A binder at this site on a DUF2057 family protein must cover exposed strands, a charged loop and a neighbouring helix. Hydrophobic side chains lie among acidic and basic ones, so burying nonpolar surface risks stranding a charge or a backbone hydrogen-bonding group.

Target sequence: MNTLLKTALITGLFATLNANATTLAFPDTIKVTGVNGEHNGHSQMVDLQQGQQLIEIQYHDIFAANADDSGAWVKSDPLYLLVKFADEGDYQLELPQIYSEDDAYDFLEQPMLTLRNAQGQGEQVTLMTHHQLMAQLLFAKQ

Starting antibody Fv: VH: QVQLQESGAEVMKPGASVKISCKATGYDLAKSLTEWMKQRPGGGLEYIGEILPAMDLRYYNEKFKGKATFTADTSSNTAYMQLSSLTSEDSAVYYCARHAIFDEYWGQGTTLTVSS VL: DIELTQSPATLSVTPGDSVSLSCRASQSVVYSAHWYQQKSHEPPRLLIKYGSTQQSGIPSRFSGSGSGTDFTLSINSVETEDFGMYFCGQYFLHQYTFGGGTKLEIK

Every structure and binding outcome here is computed, and none comes from measurement. Binder residues carry H: (heavy chain) or L: (light chain), and unprefixed residues belong to the target. Numbering is sequential along each chain. Each round mutates the parent, the best design so far.

## Round 1

H:I101L is paired with L:T53I. In CDR-H3, H:Ile101 hydrogen-bonds backbone to backbone with Lys84 and packs against Phe85, Leu115 and Glu123, while L:Thr53 in CDR-L2 grazes Gln124. The variant is predicted to bind far more weakly than the parent. No reliable pose emerges. Losing isoleucine's strand-favoring β-branch may disturb the backbone pairing, but either mutation could be responsible.

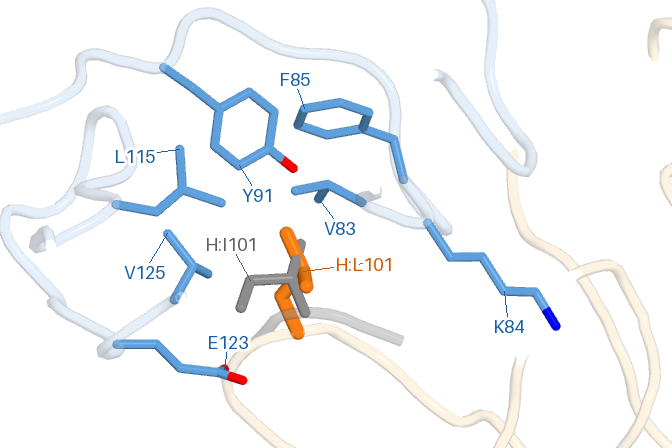
H:I101L near Lys84, Phe85 and Leu115, with the old side chain gray, the new one orange and target residues blue. Only one of the repeated predictions is pictured each time, with dashes for its possible hydrogen bonds; a bond that most other predictions lack is treated as absent in the text.

## Round 2

H:D103E, L:Y91E and L:H94F alter both third CDRs. H:Asp103 rests on Ala86 near the like-charged Asp87, L:Tyr91 packs against Gln52 and Lys84, and L:His94 has no stable contact. The combination is likely a large setback. The complex cannot be modelled with confidence, so any benefit of placing a glutamate near Lys84 goes unseen.

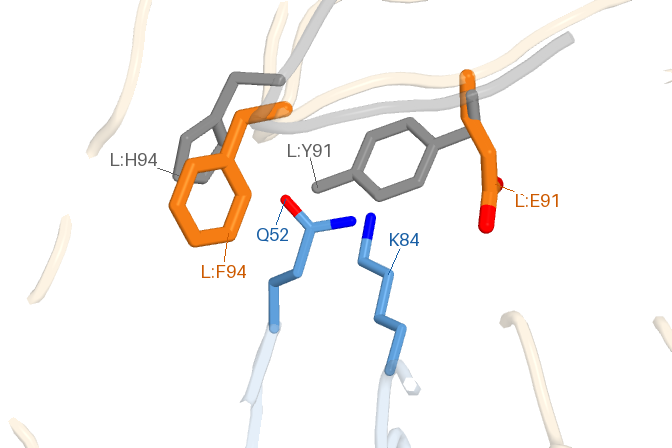
L:H94F and L:Y91E with Gln52 and Lys84.

## Round 3

H:A54K and L:S32Y enlarge small residues in CDR-H2 and CDR-L1, neither of which consistently touches the target. Versus the parent, the variant is predicted to bind much worse. It has no dependable pose, and the original contacts do not explain the loss.

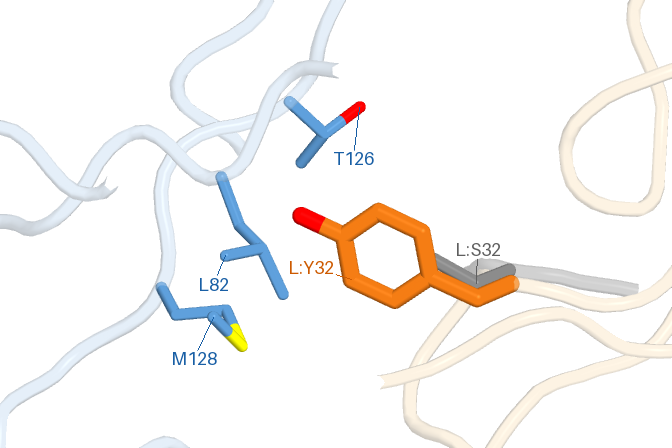
L:S32Y with Leu82, Thr126 and Met128.

## Round 4

H:I101M changes the residue paired with Lys84, and L:Y31R replaces a CDR-L1 ring lying on Thr126. With both in place, modelled engagement is far poorer than the parent's. The binding mode is unresolved. Methionine, like leucine, lacks a β-branch, which fits a preference for H:Ile101 without isolating it.

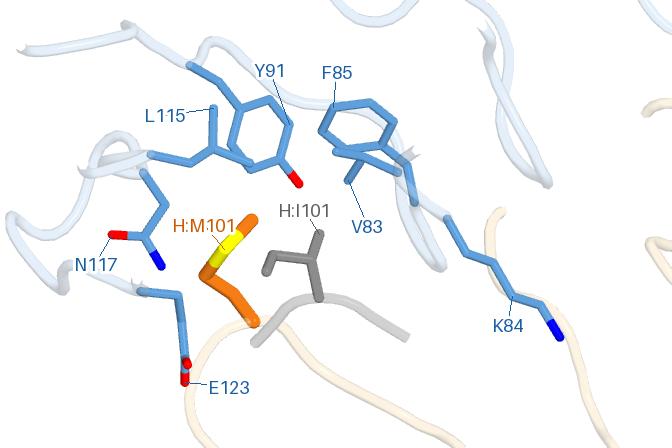
H:I101M, overlaid on the parent's pose, near Lys84, Phe85 and Leu115.

## Round 5

L:S32Y is combined with L:L93F. L:Ser32 has no regular partner, and L:Leu93 in CDR-L3 only brushes Gln52 and Leu137. The model suggests that affinity falls far below the parent's. No trustworthy structure shows whether either new ring is at fault.

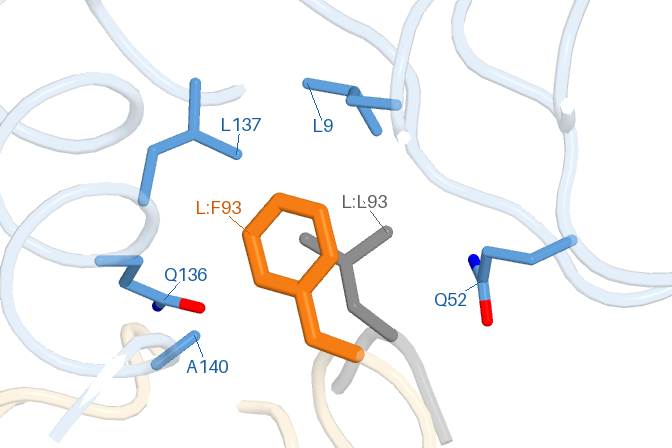
L:L93F, overlaid on the parent's pose, near Gln52, Gln136 and Leu137.

## Round 6

L:V29G and L:V30A trim CDR-L1. The L:Val29 backbone hydrogen-bonds to Gln136, and L:Val30 packs against Met128, Gln132 and Gln136. If both were made, binding would probably be severely compromised. The variant finds no convincing pose. Smaller side chains plausibly give up packing on the helix, and glycine may loosen the loop.

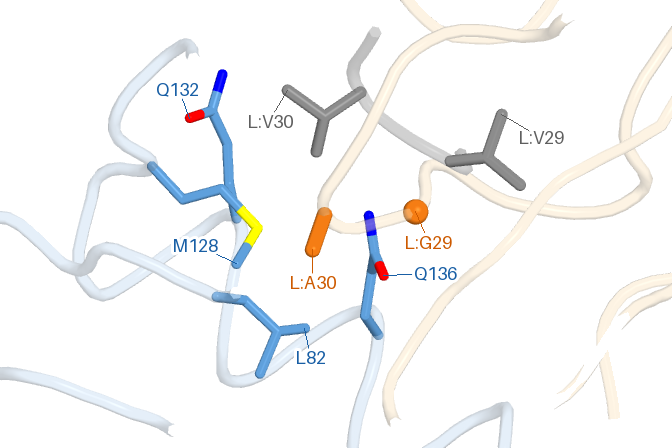
L:V30A and L:V29G, overlaid on the parent's pose, with Met128, Gln132 and Gln136.

## Round 7

H:L52I changes a CDR-H2 residue packed on Gln50, and L:H94F replaces a histidine with no lasting contact. This binder is predicted to bind more strongly than the parent, and both mutations are carried forward.

H:Ile52 stays on Gln50, and L:Phe94 just reaches Gln52. Elsewhere, L:Asp1 gains a backbone pairing with Phe139 and L:Tyr31 bonds to the Leu82 backbone, while backbone bonds from H:Leu33 to Ala86 and L:Val29 to Gln136 disappear. The gain may reflect a resettling of the whole Fv.

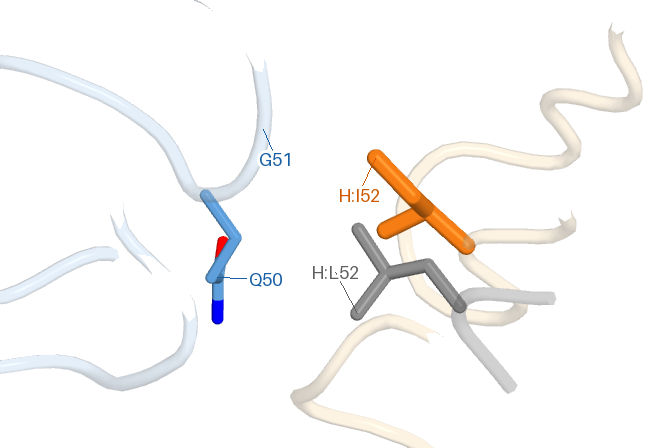
H:L52I beside Gln50 and Gly51.

## Round 8

H:M55S, L:T53N and L:L93F are introduced together. In this parent, H:Met55 lies on Gln49, L:Thr53 skims Glu123, and L:Leu93 packs against Leu82 and Leu137. The set is likely an improvement and becomes the parent.

H:Ser55 leaves the target, and L:Asn53 lightly touches Glu123 and Gln124. L:Phe93 keeps both leucine contacts and adds Leu54. Fuller coverage of this hydrophobic patch is a plausible reason, although the mutation is not isolated and also appeared in round 5, with another partner and parent.

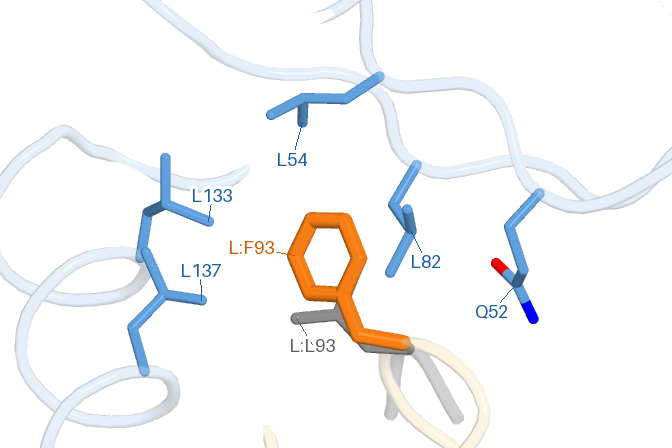
L:L93F among Leu54, Leu82 and Leu137.

## Round 9

H:P53A accompanies L:F92I. H:Pro53 makes no steady contact, whereas L:Phe92 packs against Leu82, Met128, Leu133, Gln136 and Leu137. Relative to the parent, computed binding is worse.

H:Ala53 remains off the target. L:Ile92 retains only Leu82 and Gln136, and L:Tyr31 loses its hold on Leu82. Isoleucine is probably too small to span the hydrophobic surface between strand and helix.

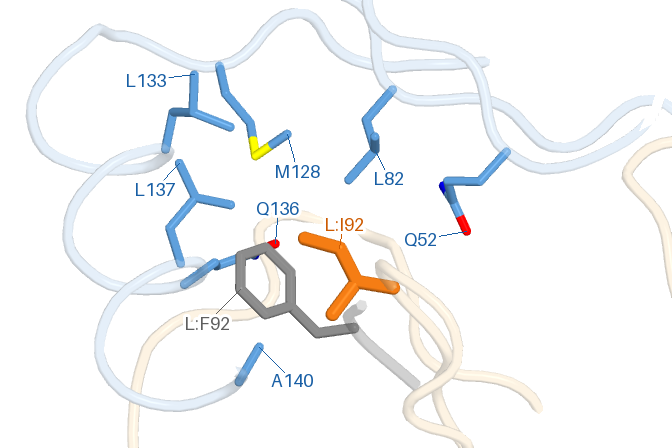
L:F92I with Leu82, Met128, Leu133 and Leu137.

## Round 10

L:S32Y and L:Y91E replace a serine without regular contacts and a tyrosine that now only grazes Gln52. With the pair in place, the target is predicted to be engaged about as well as before, and the parent stands.

L:Tyr32 bonds to the Leu82 backbone and packs on Leu82 and Met128, but L:Tyr31 loses its own Leu82 contacts. One tyrosine appears simply to take over from the other. L:Glu91 grazes Gln52 and forms no salt bridge with Lys84.

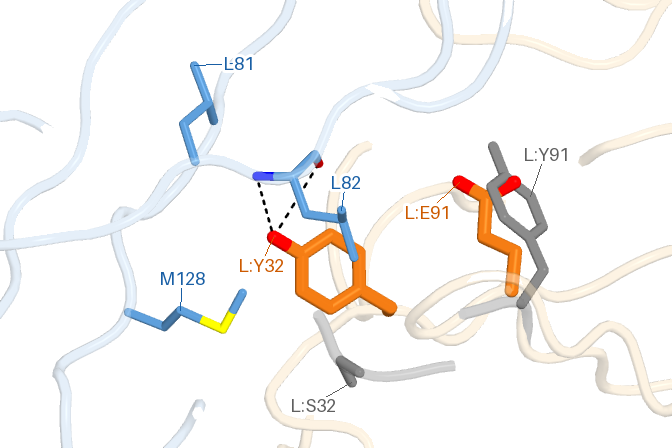
L:S32Y and L:Y91E near Leu82 and Met128, with the parent overlaid on the new pose.

## Round 11

H:P53A is combined with H:H99S. The proline sits off the target, and H:His99 in CDR-H3 touches Lys84 only lightly. The model suggests higher affinity, and both mutations are kept.

H:Ala53 makes no stable contact, and H:Ser99 brushes Lys84 and Ala86. New packing joins H:Ala54 to Gln50, L:Val30 to Thr126 and L:Tyr50 to Val125, although L:Tyr96 loses a hydrogen bond to Lys84. The effect is probably indirect, through loop seating. That H:P53A is tolerated here points further to L:F92I as the liability in round 9.

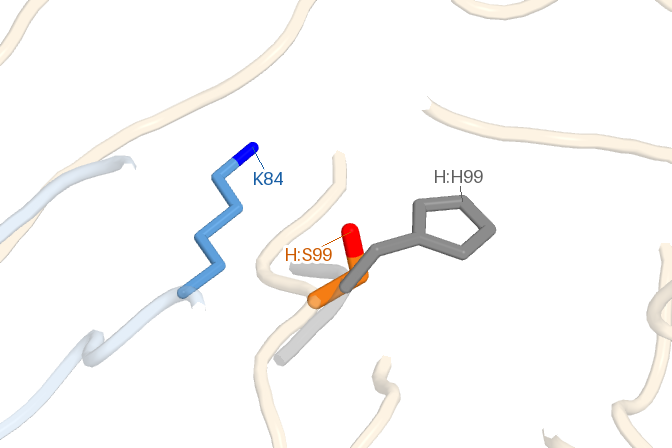
H:H99S beside Lys84.

## Round 12

H:L57N changes a leucine with no steady contact. L:Y31R removes a tyrosine that hydrogen-bonds to the Leu82 backbone and to Thr126, and packs on these residues and Met128. If both were made, binding would probably improve, so this variant becomes the parent.

H:Asn57 stays off the target. L:Arg31 packs on Met112 and Thr126 without a salt bridge, while L:Lys49, L:Tyr50 and L:Asn53 gain packing on Glu123. Closer seating there may outweigh the lost hydrogen bonds. The arginine is not isolated, and its presence in round 4 argues against a universal benefit.

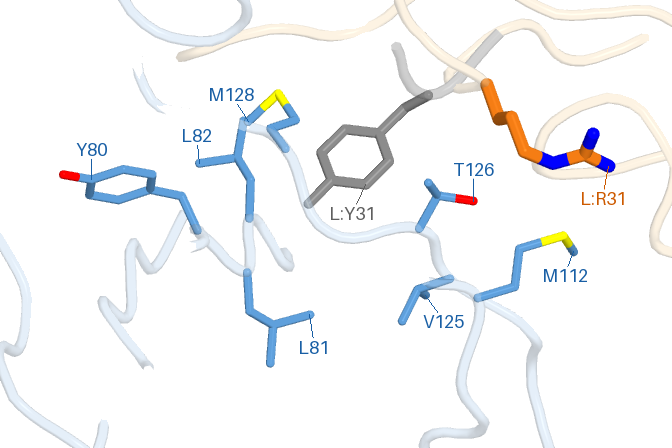
L:Y31R with Leu82, Met112, Thr126 and Met128.

## Round 13

H:A100S is paired with L:Y91E. H:Ala100 fits against Lys84, Phe85 and Ala86, and L:Tyr91 again packs on Gln52 and Lys84. The variant is predicted to bind more weakly than the parent.

Both new residues lose Lys84, and neighbouring H:Ile101 loses Phe85. The serine hydroxyl may suit this close-packed spot poorly, while glutamate again gives up a ring without gaining a salt bridge.

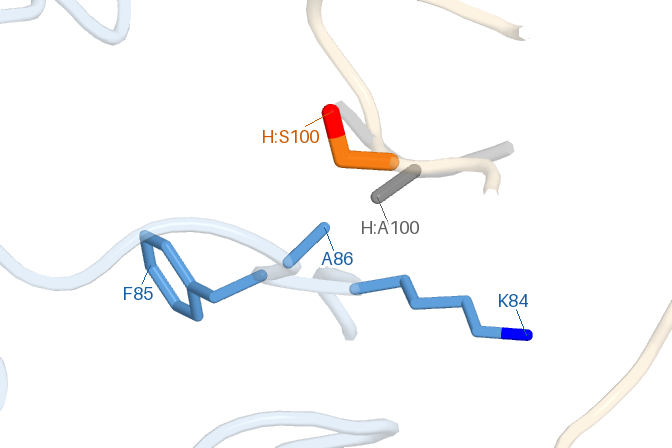
H:A100S against Lys84, Phe85 and Ala86.

## Round 14

H:S55D changes a serine that lies off the target, while H:A100S again replaces the alanine on Lys84, Phe85 and Ala86. Together they are likely a major setback.

H:Asp55 reaches Gln49, but H:Ser100 keeps only Ala86. H:Ile101 again loses Phe85, and L:Lys49 and L:Tyr50 no longer pack on Glu123. The recurring Phe85 loss implicates the serine, although the aspartate may deepen the penalty.

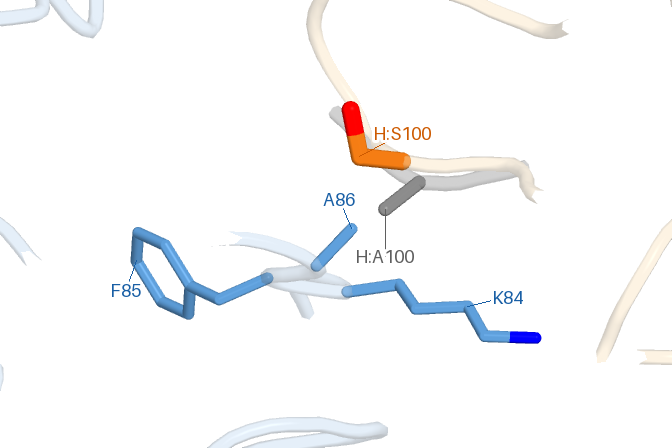
H:A100S with Lys84, Phe85 and Ala86.

## Round 15

H:A100S, H:D103E and L:S32Y are combined. The alanine contacts Lys84 through Ala86, H:Asp103 rests on Ala86, and L:Ser32 has no steady partner. Versus the parent, predicted binding is worse.

L:Tyr32 packs on Leu82 and Met128 and bonds to the Thr126 backbone. However, H:Glu103 leaves Ala86 and merely skims Gln121, H:Ser100 loses Lys84, and H:Ile101 once more loses Phe85. Light-chain gains apparently cannot offset a less snug CDR-H3.

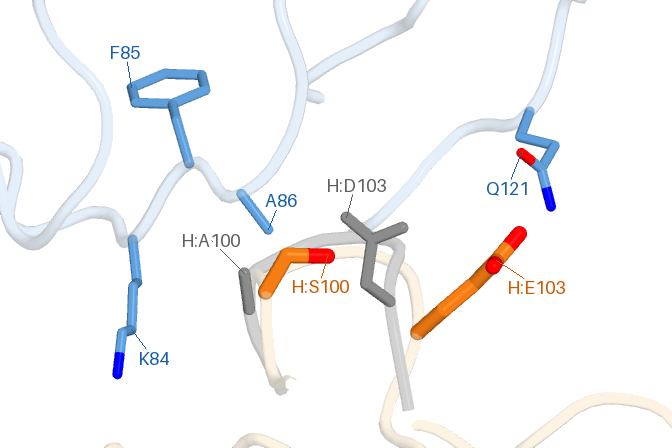
H:A100S and H:D103E with Lys84, Phe85, Ala86 and Gln121.

## Round 16

H:A54K, H:F102G and L:S32Y are introduced. H:Ala54 touches Gln50, and L:Ser32 lacks a stable contact. H:Phe102 packs against Tyr91, Leu115 through Asn117, and Gln121 through Glu123. With these mutations in place, modelled engagement is poorer than the parent's.

H:Lys54 forms a salt bridge with Glu88, but H:Lys31 loses its own. L:Tyr32 bonds to the Leu82 and Thr126 backbones and packs on Met128. H:Gly102 offers only a backbone hydrogen bond to Glu123, so losing the ring's broad packing is the likeliest cost.

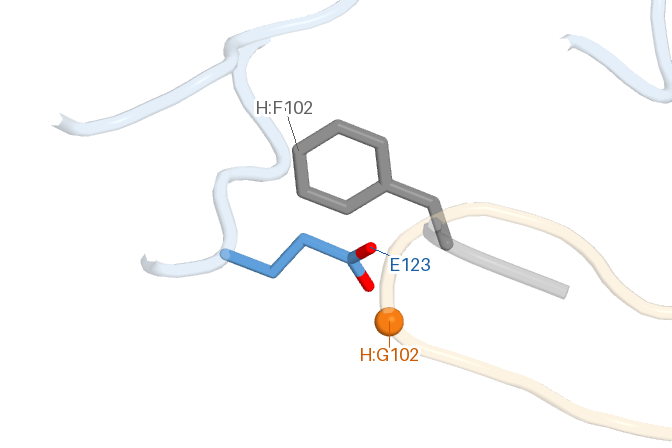
H:F102G beside Glu123, with the parent overlaid on the new pose.

## Round 17

H:S32V removes a CDR-H1 hydroxyl bonded to the Ala86 backbone, and H:F102L replaces the ring that reaches from Tyr91 to Glu123. The model suggests much lower affinity. No reliable pose is obtained. Because even glycine at H:102 allowed a pose, the lost serine hydrogen bond may contribute, though the two effects cannot be separated.

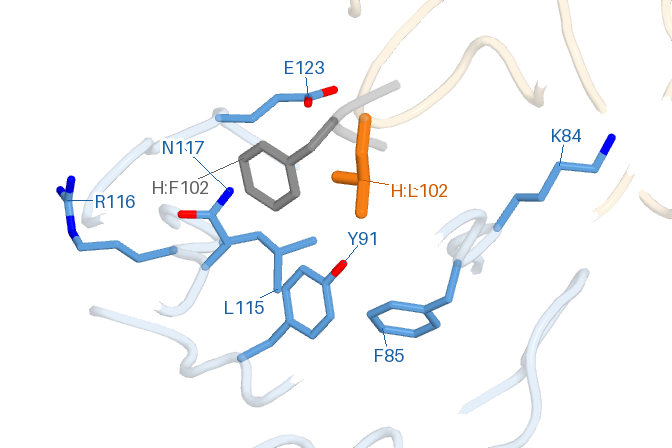
H:F102L with Tyr91, Leu115, Asn117 and Glu123.

## Final design and site preferences

The best design comes from round 12. It carries H:L52I, H:P53A, H:M55S, H:L57N, H:H99S, L:Y31R, L:T53N, L:L93F and L:H94F. It is predicted to bind far better than the starting Fv, with a confidently modelled interface.

Final sequence: VH: QVQLQESGAEVMKPGASVKISCKATGYDLAKSLTEWMKQRPGGGLEYIGEIIAASDNRYYNEKFKGKATFTADTSSNTAYMQLSSLTSEDSAVYYCARSAIFDEYWGQGTTLTVSS VL: DIELTQSPATLSVTPGDSVSLSCRASQSVVRSAHWYQQKSHEPPRLLIKYGSNQQSGIPSRFSGSGSGTDFTLSINSVETEDFGMYFCGQYFFFQYTFGGGTKLEIK

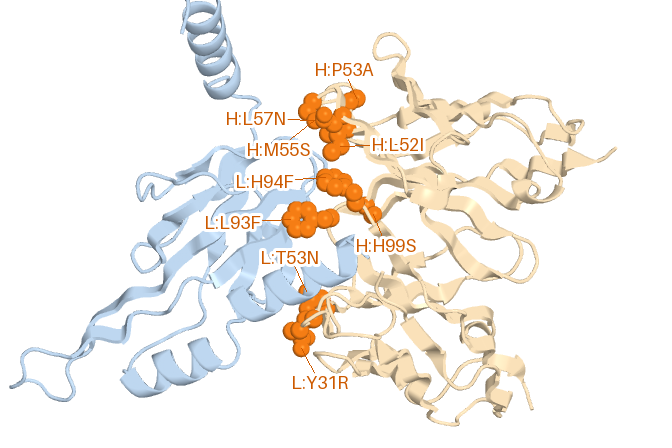
The final complex, with the target pale blue, the binder pale orange and the mutated side chains shown as orange spheres.

The predictions favor a CDR-H3 fitted closely to the target around Lys84: small, nonpolar H:Ala100, β-branched H:Ile101 pairing with the backbone, and aromatic H:Phe102 spread across Tyr91, Leu115 and their neighbours. On the light chain, they favor the rings of L:Phe92 and L:Phe93 over Leu54, Leu82, Leu133 and Leu137, with L:Val30 against Met128 and Gln132.

Complementary polar groups surround this packing in the model. H:Glu35 and H:Glu50 pair with Lys84, H:Arg98 with Asp87 and H:Lys31 with Glu88, although none of these binder residues was varied. H:Ser32 bonds to the Ala86 backbone, and the amides of L:Asn53 and L:Gln55 bond to Glu123.

The predictions disfavor serine at H:100, replacing H:Ile101, shrinking H:Phe102 or L:Phe92, and trimming L:Val29 and L:Val30. They show no net gain from variants with tyrosine at L:32 or glutamate at L:91 or H:103. Every round changes several residues, so each preference is an inference that may depend on the surrounding sequence.